# Design review: a minibinder for a Rhizoctonia solani DSPc domain-containing protein

The target is a DSPc domain-containing protein from Rhizoctonia solani.

Target sequence: MLPPRRITPQTNNYPTLGEVTPILPNLYLSSLSALQTCLAQSSLPITHILSILDAPVDLPGFTGSRLVIVLSDSAESDLLSRLDECVEYVQSARLGGGTVVVHCMMGLSRSVCVVAACVVADSGVRVGKALGVVKKKTIRPNPGLVKQLESWCSRSNRDRTHTPRWTRWVWGSRG

Starting binder sequence: GPGRPTPEQIERLVRAFERFLQKYESPRDTRRFLRFLRRILRGGSRARFRFFAAQLRFLIKLNGLDPDDYGLDDFFDDD

Predicted structure:
């Protein structure tokens, strides 16, 4: 039995992943570690957390609302079927004046796709432009999850006649 | 409740939304949205008011327009 070689923390030269980043009014994107730091420091009045993780992780000391979506960062994970739930959770919280953080492990892929869906919901822009709004950060969403987001955007525009009234933006796809 | 927007603030925000939406939406869809917006702002808090003001500012900027042309700055000044 060989002891596992410990992977050294050689990430010091990468862009900082330790920030909870504002993307839209009342909506932030984060990694797990940045969120944990933010909670420990009470640096934001967070009321709602949406977690997209391989397995649930506790957030000790957080007493607000939380939604946990168990999904791996894989093209084969079914993000598409969960995007309506995610967007409704986020948008309802924001309408009520809440501060929402959406995060996954690294804040680069799963949570990016969910936040981009929220940008689409707010503005009606296509996925590419929505990812551009999020791209103010160093992001690398899984291409398979991006394809699911594109499918959701296409289907959601066709099916959105039944979306809650305040979240229906009619200006993004027509003049 | 305490911290509600005034009727004047609500109408100013609704008119700013109208000016923006008229560039992109039919008159019918604009009127439907403004009716909804008035209802939810009248029944809501200052936080909800600020959220919609911030949403409009975001949409204006996203479309390459100048938020100063919509008179939104007063909505974000400290009270």
């Amino acid at each position: 039995m060989l002891p596992p070689r410990r992977i050294t923390p050689q990430t010091n030269n990468y862009p900082t992943l330790g920030e909870v980043t504002p993307i839209l009014p009342n909506l932030y994107l984060s990694s797990l570690s940045a969120l944990q730091t933010c909670l420990a420091q009470s640096s934001l009045p967070i009321t709602h957390i949406l977690s997209i993780l391989d397995a649930p992780v506790d957030l000790p000391g957080f007493t607000g609302s939380r939604l946990v979506i168990v999904l791996s960062d894989s093209a084969e994970s079914d993000l598409l079927s969960r995007l309506d739930e995610c967007v409704e959770y986020v948008q309802s919280a924001r309408l009520g004046g809440g501060t929402v953080v959406v995060h996954c492990m690294m804040g680069l892929s799963r949570s990016v796709c969910v936040v981009a869906a929220c940008v689409v919901a707010d503005s009606g822009v296509r996925v590419g432009k929505a990812l551009g709004v999020v791209k103010k950060k160093t992001i690398r969403p899984n291409p398979g999850l991006v394809k699911q987001l594109e499918s959701w955007c296409s289907r959601s525009n066709r099916d959105r006649t039944h979306t809650p009234r305040w979240t229906r933006w009619v200006w993004g796809s027509r003049g | 409740g305490p911290g509600r927007p005034t009727p004047e603030q609500i109408e100013r925000l609704v008119r700013a939304f109208e000016r923006f939406l008229q560039k992109y939406e039919s008159p019918r869809d604009t009127r439907r949205f403004l009716r909804f917006l008035r209802r939810i702002l009248r029944g809501g808090s200052r936080a909800r008011f600020r959220f919609f003001a911030a949403q409009l500012r975001f949409l204006i900027k996203l479309n390459g327009l100048d938020p100063d042309d919509y008179g939104l700055d007063d909505f974000f000044d400290d009270d």

All structures and binding effects described here are computed predictions, not measurements.

## 1. p.Gln55Arg

The variant p.Gln55Arg, in binder helix 3, is predicted to destabilize binding relative to the starting design, which remains the baseline. Gln55 hydrogen bonds to the target's Arg94 and Asp122, whereas the arginine variant has no reliable bound arrangement. A neutral amide can serve both oppositely charged partners, while arginine might suit Asp122 but repel Arg94.

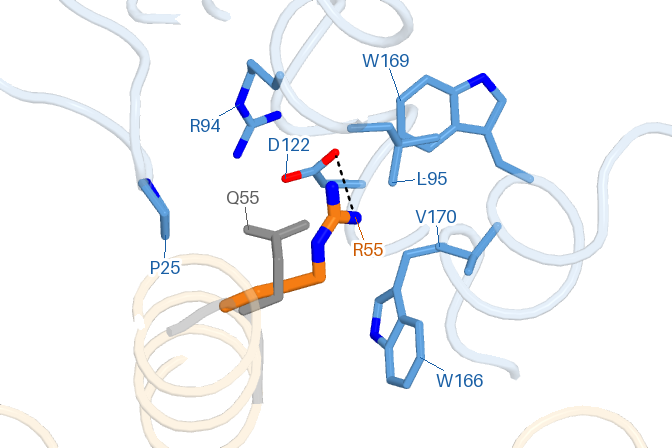
Binder p.Gln55Arg, with the old side chain gray, the new one orange and target residues, including Arg94 and Asp122, blue. These views use one predicted model apiece and draw its polar contacts as dashes; the discussion ignores those that don't recur across predictions.

## 2. p.Phe52Trp/p.Ala54Gly/p.Gln55Arg

Relative to the baseline, p.Phe52Trp/p.Ala54Gly/p.Gln55Arg is predicted to bind far worse. In helix 3, Phe52 rests against target Leu95 and Trp166, and Ala54 against target Pro25. The variant cannot be placed with confidence. It fares worse than p.Gln55Arg alone, so the larger ring, the helix-loosening glycine or both probably add a cost.

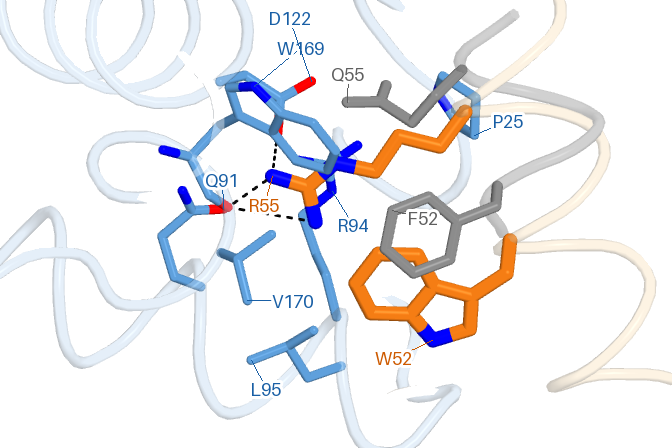
Binder p.Phe52Trp/p.Gln55Arg with target Arg94, Leu95 and Asp122.

## 3. p.Phe51Ala

The computed effect of p.Phe51Ala, in helix 3, is unfavorable for binding. The binder's Phe51 ring lies against target Pro25, Arg94 and Trp166, and with alanine the binding mode becomes uncertain. A methyl group is presumably too small to span these loop and helix residues.

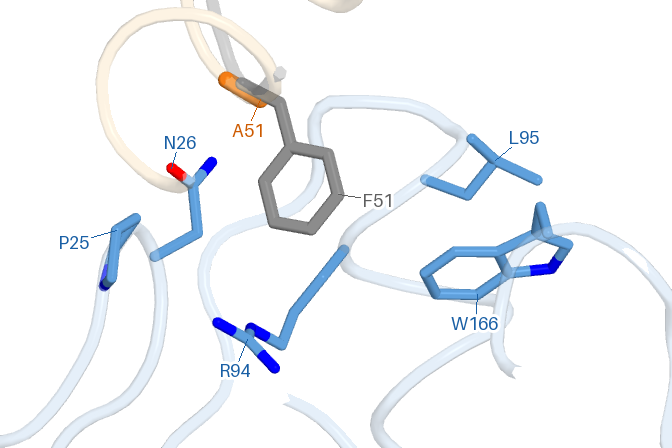
Binder p.Phe51Ala laid onto the baseline pose, with target Pro25, Arg94 and Trp166.

## 4. p.Phe51Trp

With p.Phe51Trp in the binder, predicted binding worsens greatly. No dependable complex emerges to show whether tryptophan keeps the contacts with target Pro25, Arg94 and Trp166. Since alanine also loses ground, the site seems to select for phenylalanine's size and shape.

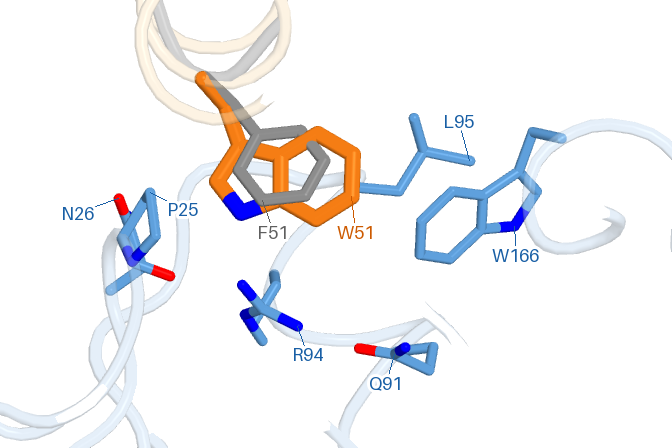
Binder p.Phe51Trp laid onto the baseline pose, with target Pro25, Arg94 and Leu95.

## 5. p.Leu62Phe

The helix 3 mutation p.Leu62Phe is modelled as destabilizing for binding. Leu62 sits against target Val125 and Lys129 and has a backbone hydrogen bond with the latter. The variant's placement is unresolved, but a rigid, flat ring may fit those aliphatic surfaces less well than branched leucine.

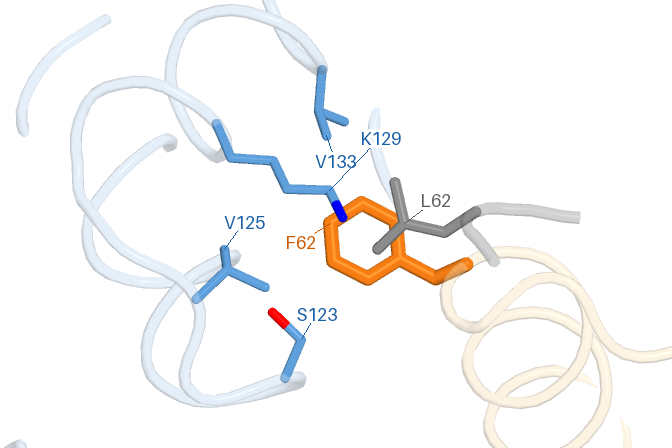
Binder p.Leu62Phe with target Val125, Lys129 and Val133.

## 6. p.Phe36Trp/p.Phe52Met/p.Leu62Met

Against the baseline, p.Phe36Trp/p.Phe52Met/p.Leu62Met is expected to bind worse. Binder Phe36, in helix 2, only grazes target Trp166, while binder Phe52 and Leu62 provide nonpolar packing from helix 3. The new contacts are uncertain. Flexible methionines may pack less firmly, but no single mutation can be blamed.

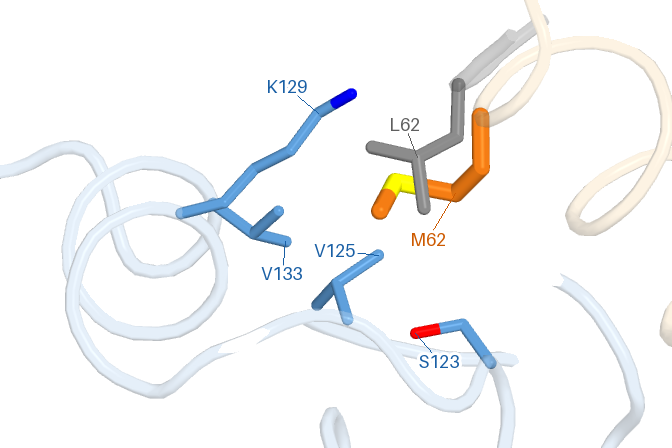
Binder p.Leu62Met with target Val125, Lys129 and Val133.

## 7. p.Phe52Ile

The mutation p.Phe52Ile has an unfavorable predicted effect on binding. It removes the ring that meets target Leu95 and Trp166, and the variant docks without confidence. Hydrophobicity alone appears insufficient, perhaps because isoleucine is shorter and lacks a broad aromatic face.

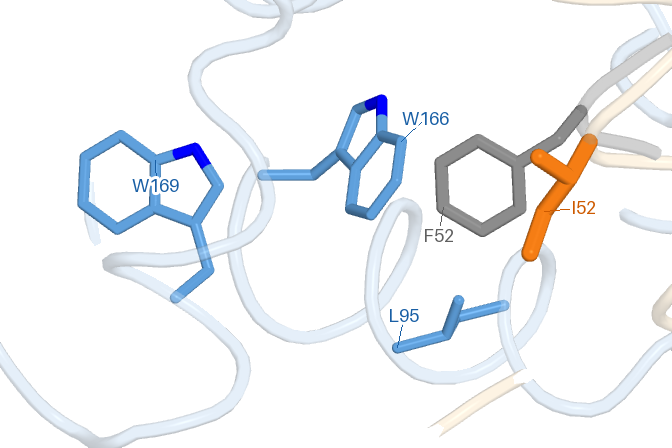
Binder p.Phe52Ile with target Leu95, Trp166 and Trp169.

## 8. p.Leu62Arg

Modelled binding worsens sharply with p.Leu62Arg. Leucine's packing against target Val125 and Lys129 gives way to a poorly defined complex. A positive charge beside that lysine, on an otherwise nonpolar contact, could explain why arginine costs more than phenylalanine.

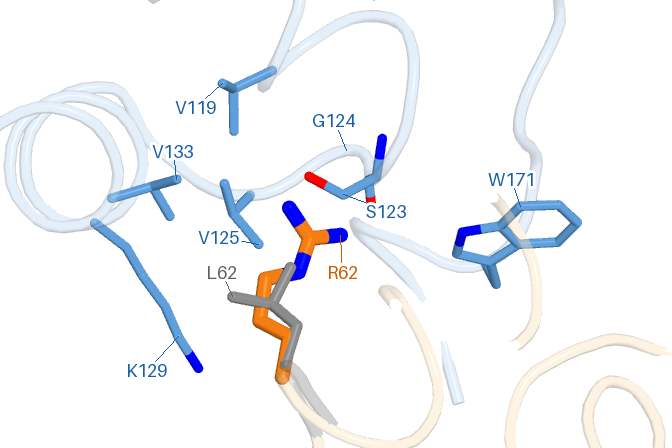
Binder p.Leu62Arg laid onto the baseline pose, with target Val125 and Lys129.

## 9. p.Phe17Ile/p.Arg39Lys/p.Phe51Val

The variant p.Phe17Ile/p.Arg39Lys/p.Phe51Val is predicted to be strongly destabilizing for binding. Binder Phe17 in helix 1 and Arg39 in helix 2 make no persistent target contact, and the variant has no trustworthy pose. Losing the Phe51 ring is a plausible cause, given variant 3, although the other mutations could disturb the binder's own fold.

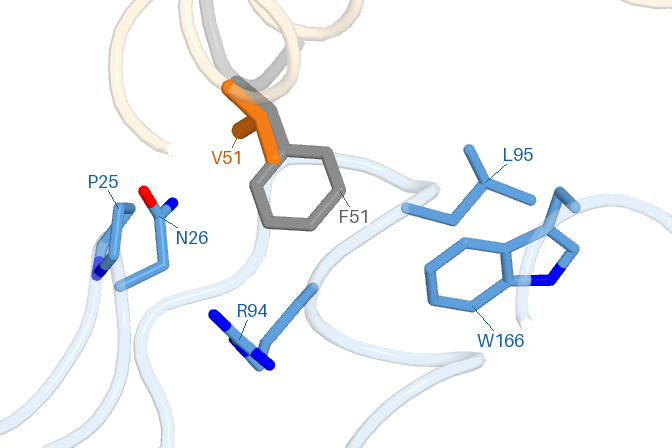
Binder p.Phe51Val laid onto the baseline pose, with target Pro25, Arg94 and Trp166.

## 10. p.Arg48Gln

Relative to the baseline, p.Arg48Gln in helix 3 is predicted to bind far better. Arg48 only brushes target Leu95, whereas Gln48 hydrogen bonds to that residue's backbone and lies against target Gly96. Elsewhere, binder Ala47 gains contact with target Gly97 and binder Gln55 with target Trp166, while binder Ile40 leaves target Leu95.

The shorter, neutral amide seems well matched to the accessible backbone where this target helix runs into a loop. The variant becomes the baseline, and Gln48 is carried forward.

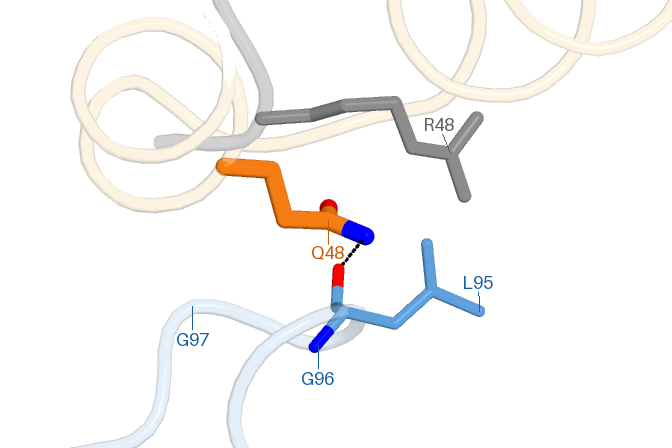
Binder p.Arg48Gln with target Leu95, Gly96 and Gly97.

## 11. p.Glu25Arg/p.Ala54Met/p.Gln55Ile

The computed effect of p.Glu25Arg/p.Ala54Met/p.Gln55Ile is highly unfavorable for binding. In the new baseline, the binder's loop residue Glu25 touches target Pro164, and its Ala54 touches target Pro25. The variant's geometry is unreliable, but isoleucine cannot reproduce the side-chain hydrogen bonds of Gln55. Charge reversal at position 25 and extra bulk at 54 may also contribute.

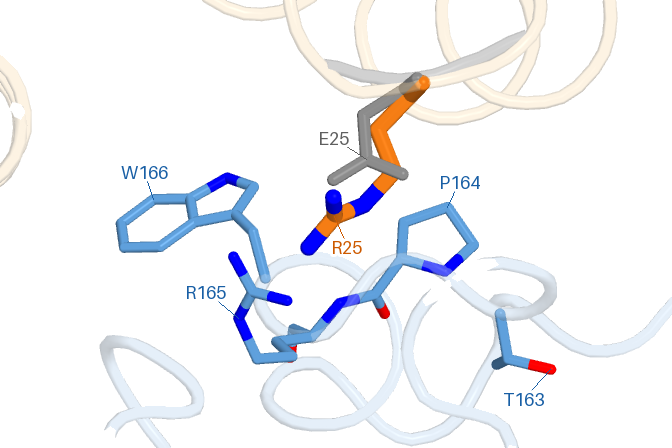
Binder p.Glu25Arg laid onto the baseline pose, with target Pro164, Arg165 and Trp166.

## 12. p.Gln55Thr

Predicted binding worsens with p.Gln55Thr. Glutamine bonds to target Arg94 and Asp122 and rests on Trp166, whereas threonine only skims target Pro25, Pro164 and Trp166. Binder Ala47 also loses its contact with target Gly97. Although polar, threonine is apparently too short to bridge the charged pair.

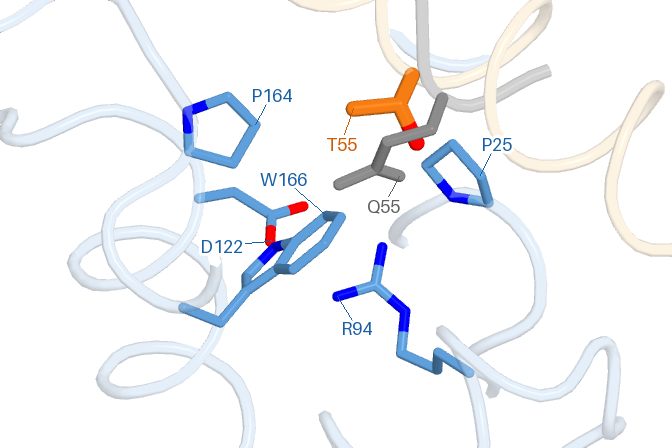
Binder p.Gln55Thr with target Arg94, Asp122 and Trp166.

## 13. p.Arg28Thr/p.Phe36Thr/p.Gln55Ile

The combination p.Arg28Thr/p.Phe36Thr/p.Gln55Ile is modelled as severely destabilizing for binding. In the baseline's helix 2, Arg28 lightly touches target Gly175 and Phe36 leans on target Val170. No clear binding mode is found for the variant. Losing the Gln55 amide probably matters, and two beta-branched threonines may weaken helix 2, but these effects are not separated.

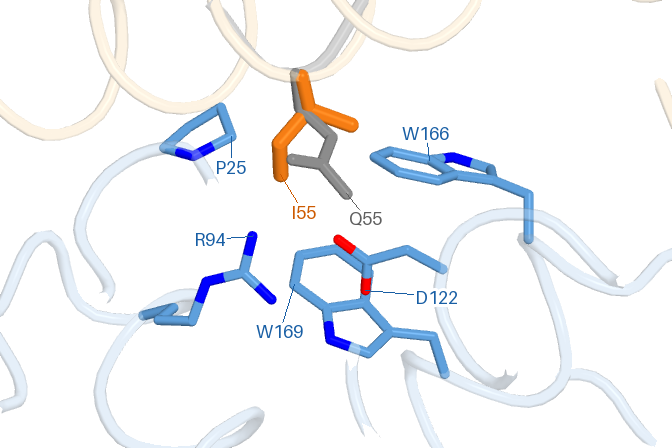
Binder p.Gln55Ile laid onto the baseline pose, with target Arg94, Asp122 and Trp166.

## 14. p.Phe52Tyr

Compared with the baseline, p.Phe52Tyr is expected to bind far worse. Adding just a hydroxyl to the ring that contacts target Leu95 and Trp166 leaves the complex in doubt. There may be no room or hydrogen-bond partner for that group. Together with variant 7, this suggests a preference for a plain nonpolar ring.

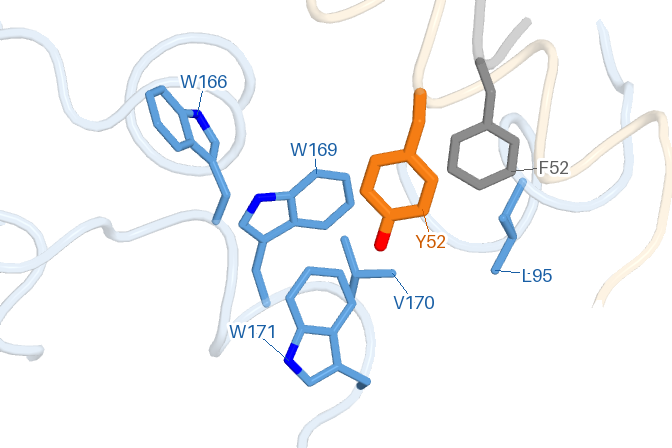
Binder p.Phe52Tyr with target Leu95, Trp166 and Trp169.

## 15. p.Leu59Trp/p.Lys61Asp/p.Asn63Glu

The predicted effect of p.Leu59Trp/p.Lys61Asp/p.Asn63Glu, all in helix 3, is favorable for binding. Leu59 contacts target Ser123 and Trp166, whereas Trp59 lies against target Trp166 and Trp169 and hydrogen bonds to Asp122, including its backbone. Binder Asn63 has no stable partner on the target, but Glu63 forms a salt bridge with target Arg165 and touches Trp166. Binder position 61 makes no lasting target contact before or after.

Packing around target Trp166 also shifts: binder Phe20, Leu21 and Tyr24 gain contact with it, while Phe17, Phe33 and Phe52 lose it. An indole offers both an aromatic face and a hydrogen-bond donor, and glutamate complements arginine, so both plausibly help, though neither is tested alone. All three mutations enter the baseline.

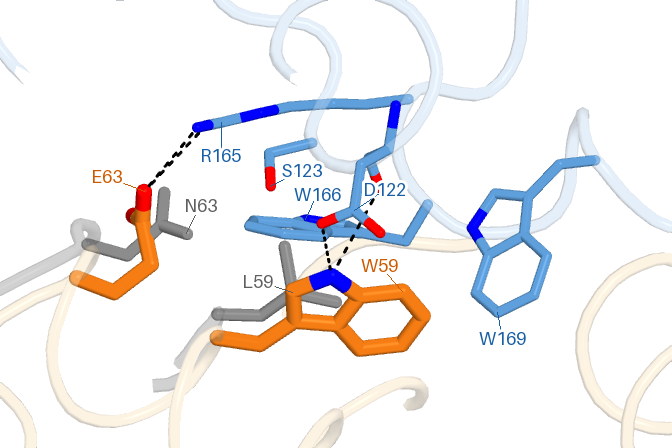
Binder p.Leu59Trp/p.Asn63Glu with target Asp122, Arg165, Trp166 and Trp169.

## 16. p.Phe51Asn/p.Phe58Ile/p.Glu63Leu

With p.Phe51Asn/p.Phe58Ile/p.Glu63Leu in helix 3, computed binding worsens greatly. In the baseline, Phe51 meets target Pro25, Asn26, Arg94 and Leu95, and Phe58 covers target Leu24, Pro25 and Val133. The variant cannot be positioned reliably. It gives up both rings and the charge that pairs with target Arg165, and any of these losses could contribute.

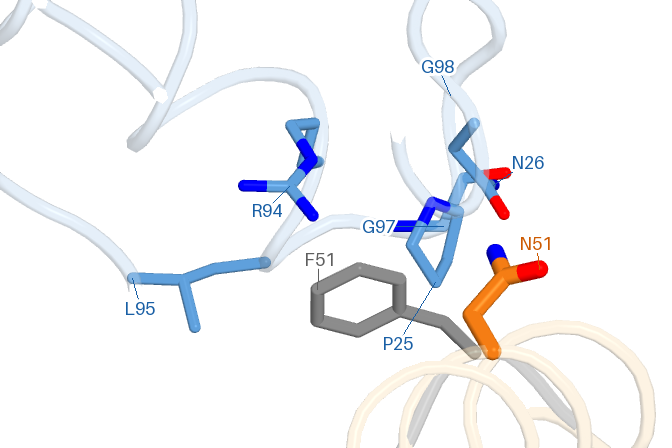
Binder p.Phe51Asn laid onto the baseline pose, with target Pro25, Asn26, Arg94 and Leu95.

## The resulting design and the target's preferences

The best design carries p.Arg48Gln/p.Leu59Trp/p.Lys61Asp/p.Asn63Glu. It is predicted to bind far better than the start, with a confidently modelled interface.

Final binder sequence: GPGRPTPEQIERLVRAFERFLQKYESPRDTRRFLRFLRRILRGGSRAQFRFFAAQLRFWIDLEGLDPDDYGLDDFFDDD

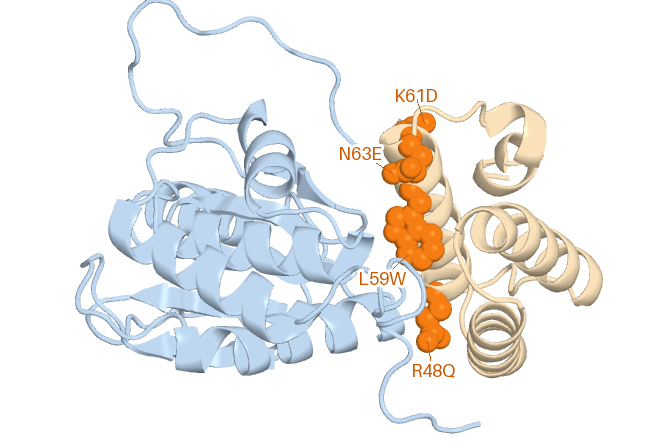
The final complex, with the target pale blue, the binder pale orange and side chains that differ from the start as orange spheres.

The predictions favor an interface carried by binder helix 3. Its polar anchors are Gln48, at the backbone of target Leu95, and Gln55, bridging target Arg94 and Asp122. For packing, they favor binder Phe51 between target Pro25 and Arg94, binder Phe52 on target Leu95, and binder Leu62 against target Lys129.

Binder Trp59 and Glu63 are favored as a set with Asp61, and they engage target Asp122 and the loop bearing Arg165, Trp166 and Trp169. Binder helices 1 and 2 add largely nonpolar packing along that loop, and binder Glu25 hydrogen bonds to its backbone. Keeping binder Glu25, Phe36, Ala54 and Phe58 is reasonable, though they are changed only in combinations.

The predictions disfavor shrinking or enlarging binder Phe51, isoleucine or tyrosine at 52, arginine or threonine at 55, and phenylalanine or especially arginine at 62. Even similar-looking replacements at these established contacts weaken modelled binding, while the gains accompany new hydrogen bonds and a salt bridge from neighboring positions on the same helix.